# Designing a minibinder against a Bacteroidales DUF4406 protein

The target is a DUF4406 domain-containing protein from Bacteroidales. Its binding site is largely a helical face, with exposed hydrophobic side chains bordered by charged and polar ones.

Target sequence: MKIYISLPISGHDIEQVEARCIFTAAMLQEQGHTPISPLELDHRDPEDYEAVIGTDITALLCCDAVYFCKDWETSRGCRLEYQAAKIYGKEIILEQ

The starting binder has 89 residues: QSAVSRRLARRVRAMVRRRRASSILEEAALELVLSPARIEAVERGEITEEEAMEELERIFEIAARLVREYRERRRERREREGGGGRERQ

Structure prediction before any mutation:
């Protein structure tokens, strides 16, 4: 499956976010899936919040499933992605 | 904290040390090893500890490659931004 990774980014140590995202991608790839990381999307203007969110949601809508990392519920971006996944019938996978 | 959990954590730390990996990747690997689902699967005999470690070593090898690729893309971006990179017209 093509799987979008949803994880908290704002307000967190960027090096820890990167490590968490890369390791999650590696796990999904080992399971035979194609991980889609928000950290690797081509954000034309990373400071343009609306454009960043639009790009992330577009990538999510092109996926079969969304993998929600731990503590995703604390993040506005993750909560938005969760509603998009529900509305558009994406498989929802919660980190255990 | 179960005995399985302690043994797997010890094995993960040894693996990370052998590969000279960063402490940040060690934390991520430990979080996967200590996942309730994986610990329960080992305790129920659905997978062995060796099978769990083999899976984690495969994941770690992929992660190491992805870290290198991610860092290379960042380095290339810095070089383009710092070096100019275009002919003047």
């Amino acid at each position: 499956m093509k799987i979008y990774i949803s994880l908290p980014i704002s307000g967190h140590d960027i090096e820890q976010v990167e490590a968490r995202c890369i390791f999650t991608a590696a796990m999904l790839q080992e399971q035979g899936h194609t991980p889609i990381s928000p950290l690797e999307l081509d954000h034309r203007d990373p400071e343009d919040y609306e454009a960043v969110i639009g790009t992330d949601i577009t990538a999510l809508l092109c996926c079969d499933a969304v993998y929600f990392c731990k503590d995703w519920e604390t993040s506005r971006g993750c909560r938005l992605e969760y509603q998009a996944a529900k509305i558009y019938g994406k498989e929802i996978i919660l980190e255990q | 904290q179960s005995a399985v959990s302690r043994r797997l954590a010890r094995r993960v730390r040894a693996m990370v040390r052998r590969r000279r990996a960063s402490s940040i990747l060690e934390e991520a690997a430990l979080e996967l090893v200590l996942s309730p689902a994986r610990i329960e699967a080992v305790e129920r005999g659905e997978i062995t500890e060796e099978e769990a470690m083999e899976e984690l070593e495969r994941i770690f090898e992929i992660a190491a490659r992805l870290v290198r690729e991610y860092r290379e893309r960042r380095r290339e971006r810095r070089e383009r931004e710092g070096g100019g990179g275009r002919e003047r017209q």

Nothing here is measured: all structures and binding effects are computational predictions. Each variant is compared with the parent sequence, meaning the best design so far.

## Helix 2 and the tail

As far as predicted binding goes, histidine in place of binder Glu27 with isoleucine in place of Leu32 is neutral. Position 27 hardly reaches the target either way. Ile32 keeps leucine's contact with target Phe23 but loses target Met27, at no evident cost.

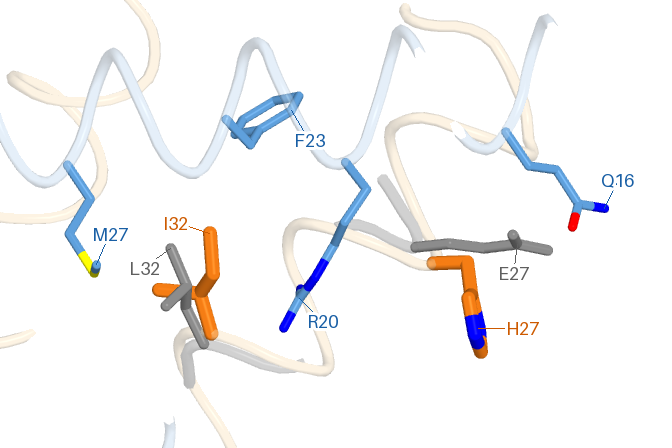
His27 and Ile32 near target Gln16, Phe23 and Met27, with old side chains gray, new ones orange and target residues blue. In every panel, a dashed line is a polar contact in that particular model; a bond that most other predictions lack is treated as absent in the text.

Swap in tryptophan in place of Ala29 and the binder is predicted to bind much like the parent sequence. The indole meets target Phe23, as alanine does, but the pose shifts and neighbouring contacts are traded, perhaps cancelling any gain.

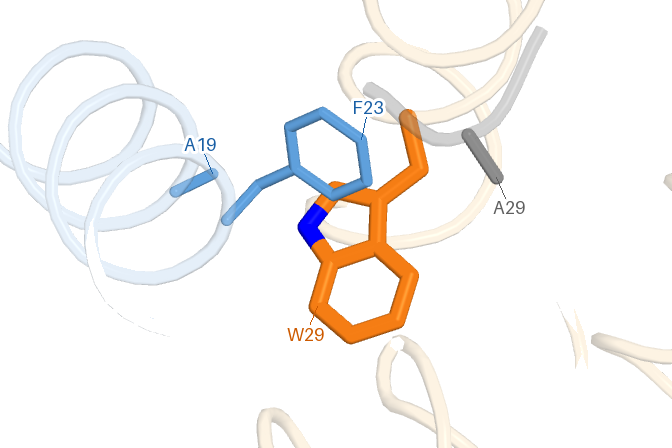
Tryptophan in place of Ala29, with target Ala19 and Phe23.

By the model's reckoning, the variant with isoleucine in place of Ala28 and arginine in place of Gln89 is a stronger binder. Ile28 extends alanine's contact with target Phe23 to Ala19 and Arg20, plausibly filling spare room. At the previously unengaged tail tip, Arg89 forms salt bridges with target Asp56 and Glu81 and hydrogen bonds with Leu7 and Ser10. Either substitution could be responsible, and both carry forward.

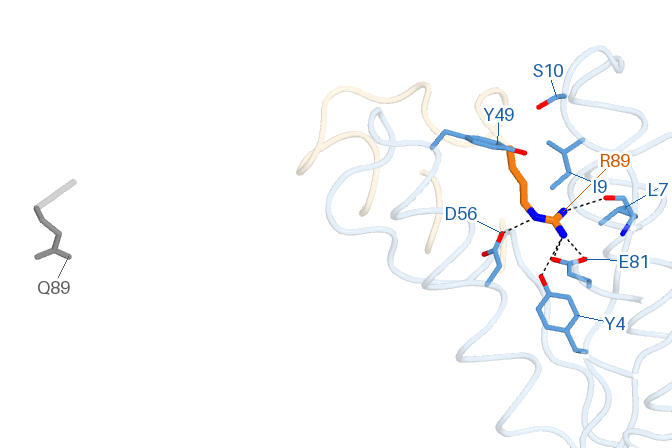
Arginine in place of Gln89, with target Leu7, Ser10, Asp56 and Glu81.

For predicted binding, tyrosine in place of Glu31 with lysine in place of Arg77 is severely detrimental. Binder Glu31 pairs with target Arg20 and Lys70, while Arg77 only grazes the target. That makes Tyr31 the likelier culprit, but the variant cannot be placed reliably enough to tell.

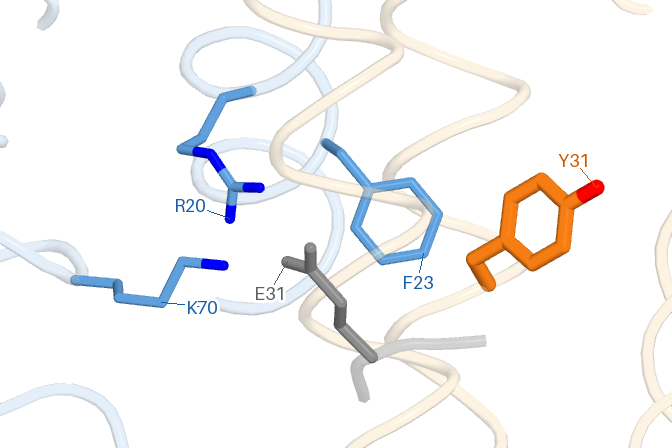
Tyrosine in place of Glu31, laid onto the parent pose beside target Arg20, Phe23 and Lys70.

Put tyrosine in place of Glu87 and expected binding stays about the same. This unengaged tail position now rests against target Leu39 and Pro46, but ordering a flexible tail may cost as much as the contact earns.

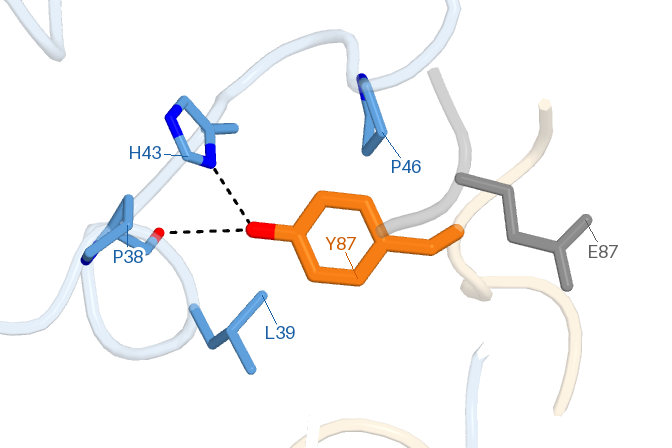
Tyrosine in place of Glu87, with target Leu39 and Pro46.

## Helix 4 and the adjoining tail

The model rates serine in place of Ala63 with valine in place of Leu66 as a far weaker binder. Position 63 remains only loosely in touch. Leu66 covers target Ala25 and Ala26, whereas the shorter valine meets Ile22; the pose shifts, and binder Tyr70 loses target Ile22. Lost reach may matter, and both new residues are poorer helix formers.

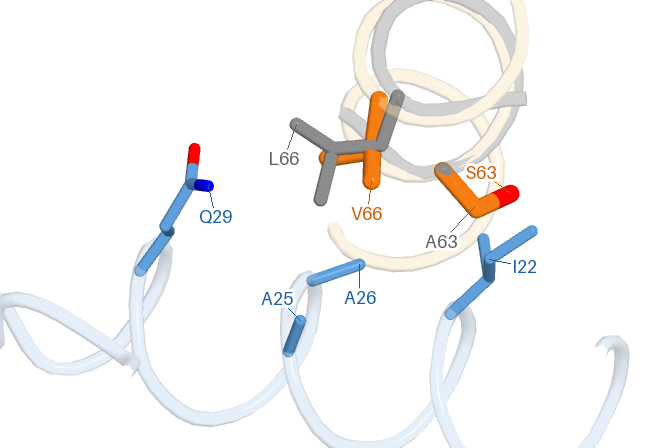
Ser63 and Val66, with target Ile22, Ala25 and Ala26.

Serine in place of Arg58 with leucine in place of Arg77 is neutral for computed binding. Ser58 still touches target Glu30 without arginine's salt bridge, Leu77 reaches target Asp42, and binder Arg73 loses its pairing with target Glu40. These peripheral charge pairs appear negotiable.

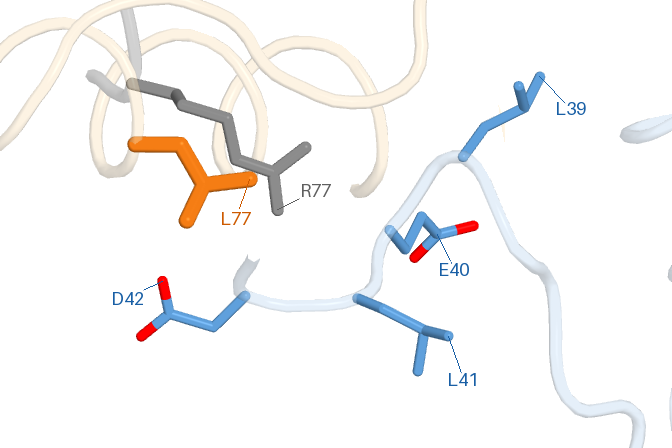
Leucine in place of Arg77, with target Glu40 and Asp42.

With alanine in place of Val67 and leucine in place of Arg88, the binder ends up stronger in the prediction. Ala67 touches target Ile22 as valine does, and Leu88 gives up arginine's glancing contacts. The contacts don't explain the gain, though alanine does favor helices. Both join the parent sequence.

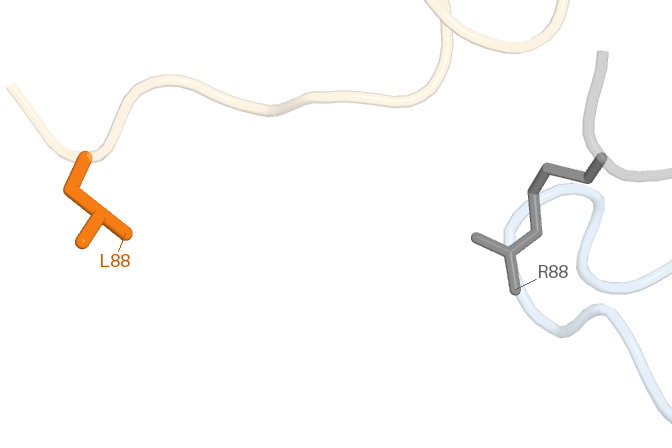
Leucine in place of Arg88, with no target residue close enough to draw.

By the model's reckoning, glutamine in place of Glu55 binds as well as the parent sequence. The amide turns a like-charge encounter with target Glu30 into a hydrogen bond, but water may already screen that repulsion.

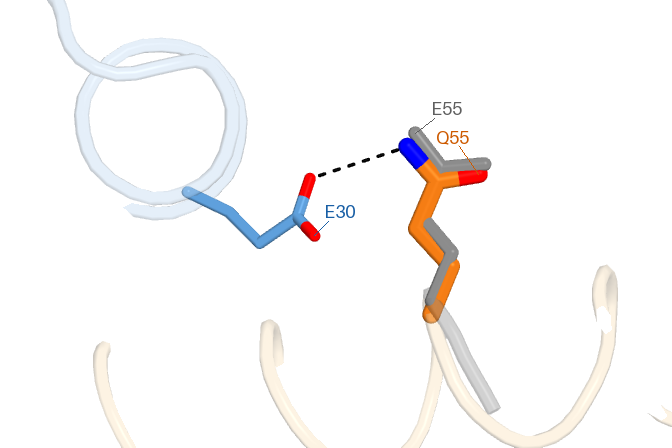
Glutamine in place of Glu55, with target Glu30.

As far as predicted binding goes, asparagine in place of Ala63 is beneficial. Alanine only brushes target Ile22 and Ala26, while asparagine lies against target Phe23 and hydrogen bonds to its backbone. A compact amide seems suited to reaching that polar group amid hydrophobic neighbours. This single substitution is kept.

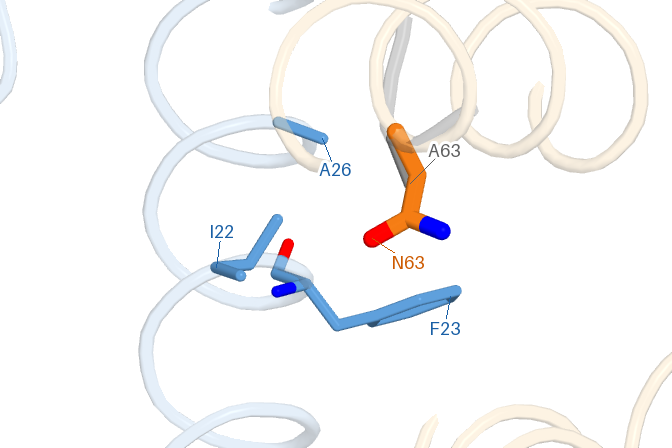
Asparagine in place of Ala63, with target Ile22, Phe23 and Ala26.

Swap in glutamine in place of Glu55 on this updated parent sequence and predicted binding again holds level. The same hydrogen bond to target Glu30 forms, reinforcing the impression that this charge matters little.

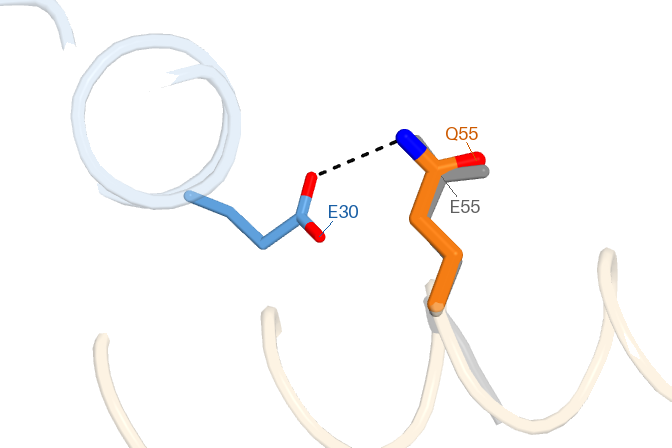
Glutamine in place of Glu55, beside target Glu30.

The model finds glutamine in place of Arg86 with tyrosine in place of Glu87 about as good as the parent sequence. Both positions start with little contact. Gln86 skims target Pro46 and Glu47, and Tyr87 settles on target Ile9 and Leu39, again adding tail contacts without apparent reward.

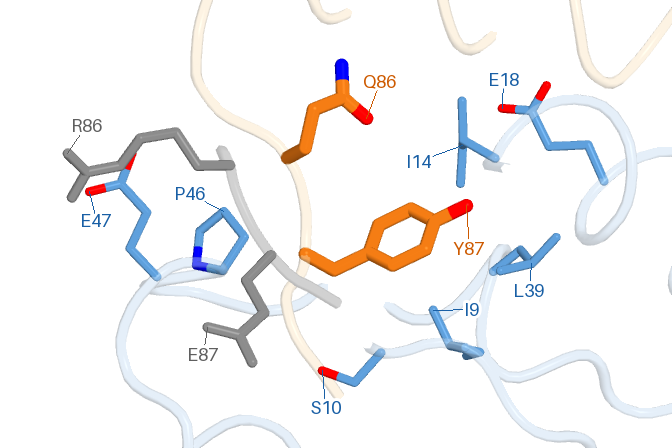
Gln86 and Tyr87, with target Ile9, Leu39, Pro46 and Glu47.

For modelled binding, asparagine in place of Arg73 is neutral. The short, uncharged side chain loses the salt bridge to target Glu40, suggesting that pair is dispensable.

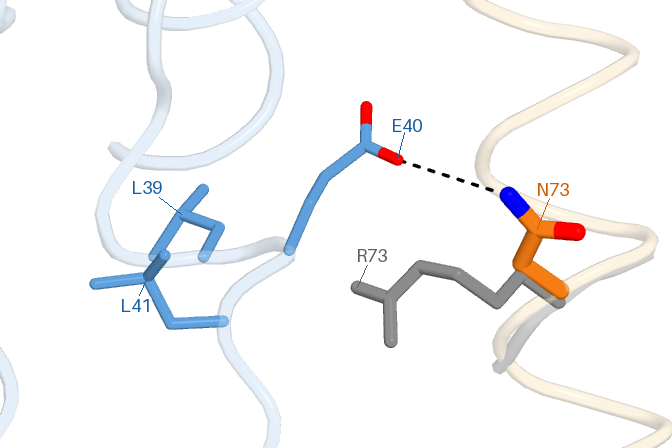
Asparagine in place of Arg73, with target Glu40.

Introduce isoleucine in place of Glu55 and tyrosine in place of Asn63, and expected binding is little changed. Ile55 removes the like charge near target Glu30. Tyr63 gives up the backbone hydrogen bond but spreads over target Ala19, Ile22 and Phe23, which may compensate.

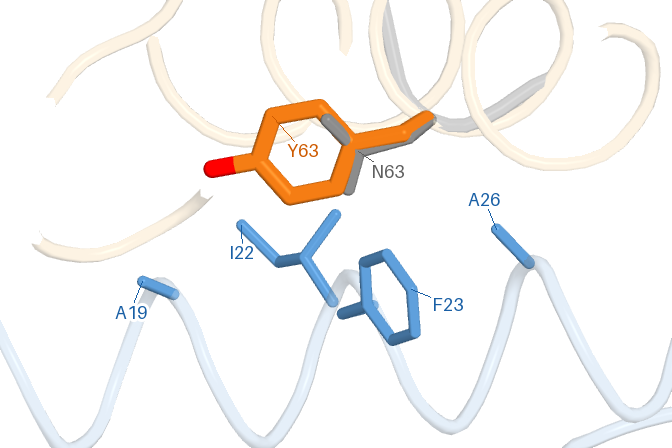
Tyrosine in place of Asn63, with target Ala19, Ile22 and Phe23.

## Around target Arg20, Phe23 and Ile22

By the model's reckoning, glutamine in place of Glu31 with glycine in place of Ala37 matches the parent sequence. Gln31 replaces the salt bridges to target Arg20 and Lys70 with a hydrogen bond to Arg20, so a similarly sized polar residue apparently suffices. Position 37 stays marginal, near target Gln96.

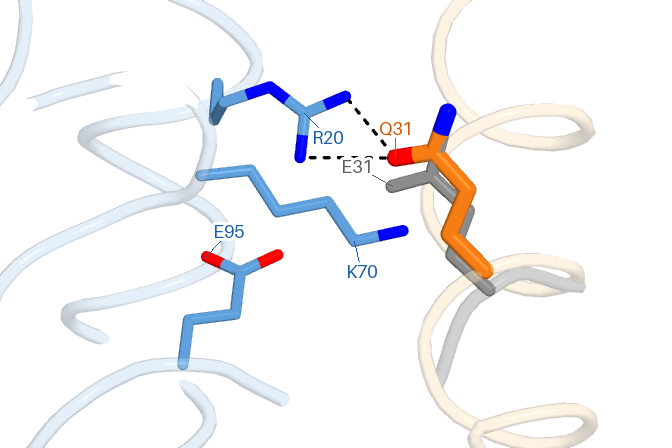
Glutamine in place of Glu31, with target Arg20 and Lys70.

Phenylalanine in place of Leu32 with methionine in place of Phe60 is beneficial for predicted binding. Phe32 meets target Phe23 and Met27, as leucine does, but a broad ring may suit these aromatic and sulfur-bearing partners better. Met60 largely withdraws from target Phe23, which binder Leu56 now touches, while Asn63 retains only its hydrogen bond. The pair carries forward with the credit unresolved.

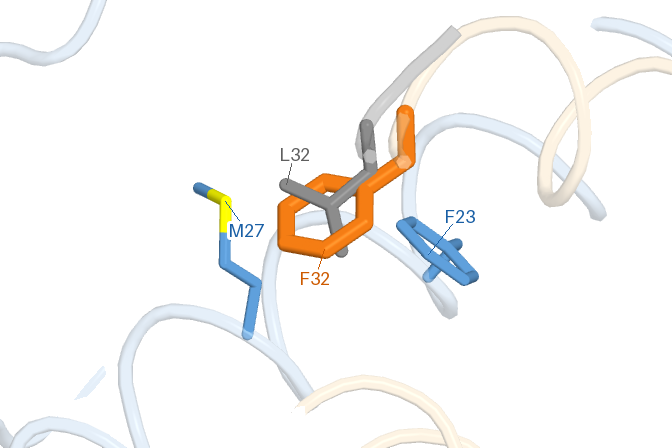
Phenylalanine in place of Leu32, with target Phe23 and Met27.

Swap in tyrosine in place of Phe32 and phenylalanine in place of Met60, and the binder is predicted to equal the parent sequence. Tyr32 keeps target Phe23 and Met27, and the restored Phe60 stays marginal. This hints that the ring at 32 matters more than methionine at 60.

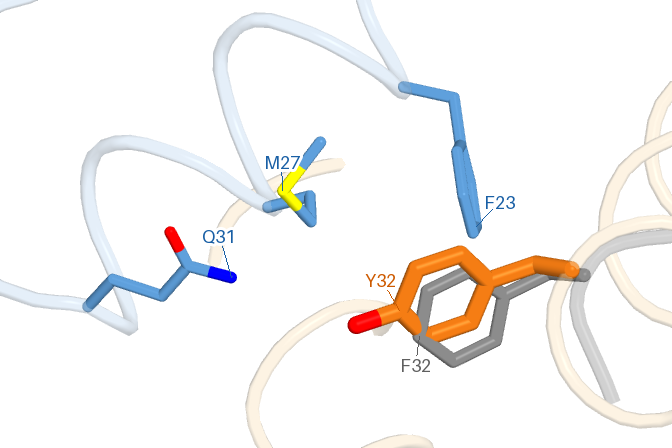
Tyrosine in place of Phe32, with target Phe23 and Met27.

The model puts asparagine in place of Tyr70 with isoleucine in place of Arg89 level with the parent sequence. Asn70 loses tyrosine's contacts with target Glu18 and Ile22 but hydrogen bonds to target Glu40, which binder Arg74 and Arg77 also engage, perhaps compensating. Neither residue at 89 holds the target, so the earlier Arg89 contacts have not lasted.

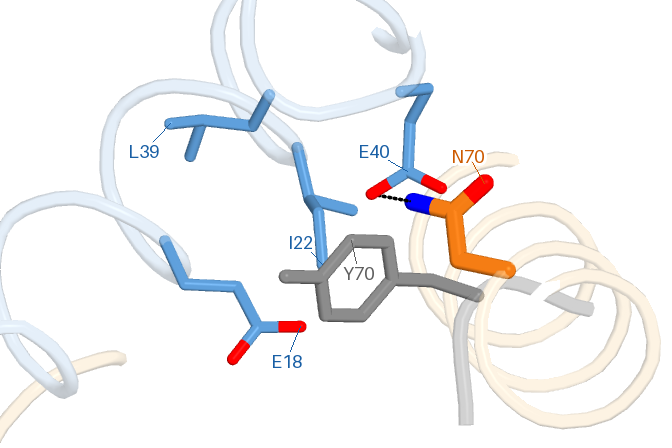
Asparagine in place of Tyr70, with target Glu18, Ile22 and Glu40.

As far as computed binding goes, tryptophan in place of Glu31 with leucine in place of Asn63 is detrimental. Trp31 abandons target Arg20 for Lys70, Glu95 and Gln96. Leu63 exchanges its backbone hydrogen bond for packing on target Ile22 and Phe23, and binder Arg65 loses target Gln29. Either substitution could hurt, though the tolerated Tyr63 and the earlier Tyr31 result cast suspicion on position 31.

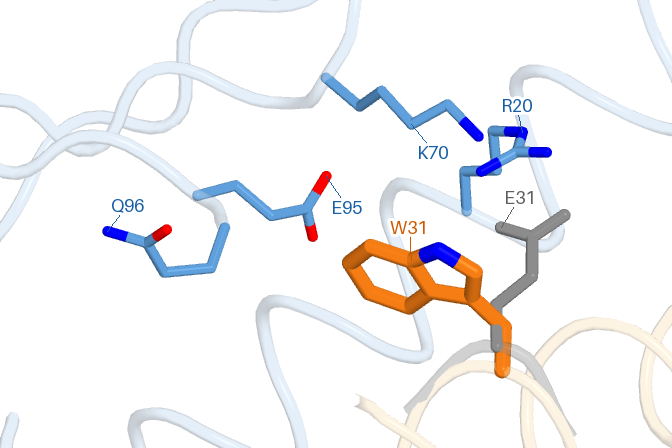
Tryptophan in place of Glu31, with target Arg20, Lys70, Glu95 and Gln96.

## The interface as a whole

The best design carries Ile28, Phe32, Met60, Asn63, Ala67, Leu88 and Arg89. It is predicted to bind far better than the start, with a confidently modelled interface.

Final sequence: QSAVSRRLARRVRAMVRRRRASSILEEIALEFVLSPARIEAVERGEITEEEAMEELERIMEINARLAREYRERRRERREREGGGGRELR

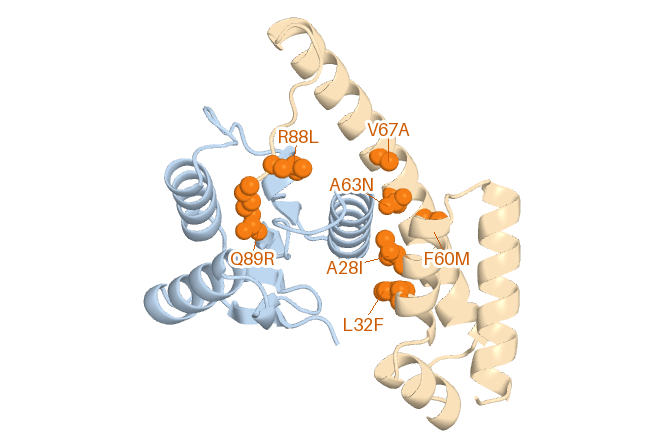
The final complex, with the target pale blue, the binder pale orange and side chains that differ from the start as orange spheres.

The predictions favor surrounding target Phe23 with hydrophobic side chains: isoleucine at binder position 28, an aromatic ring at 32, and Leu56 and Ile59. Binder Ile62 and Leu66 cover target Ala26 and its neighbours, and alanine suffices at 67 against target Ile22. At binder position 63, asparagine has the clearest support, although tyrosine is tolerated alongside Ile55.

Binder position 31 fares best as glutamate or glutamine facing target Arg20. Avoid large aromatics there, and avoid combining Ser63 with Val66, remembering that these warnings all come from paired substitutions. Adjusting the edge charges near target Glu30 and Glu40, or adding a tyrosine to the tail, brings little predicted return.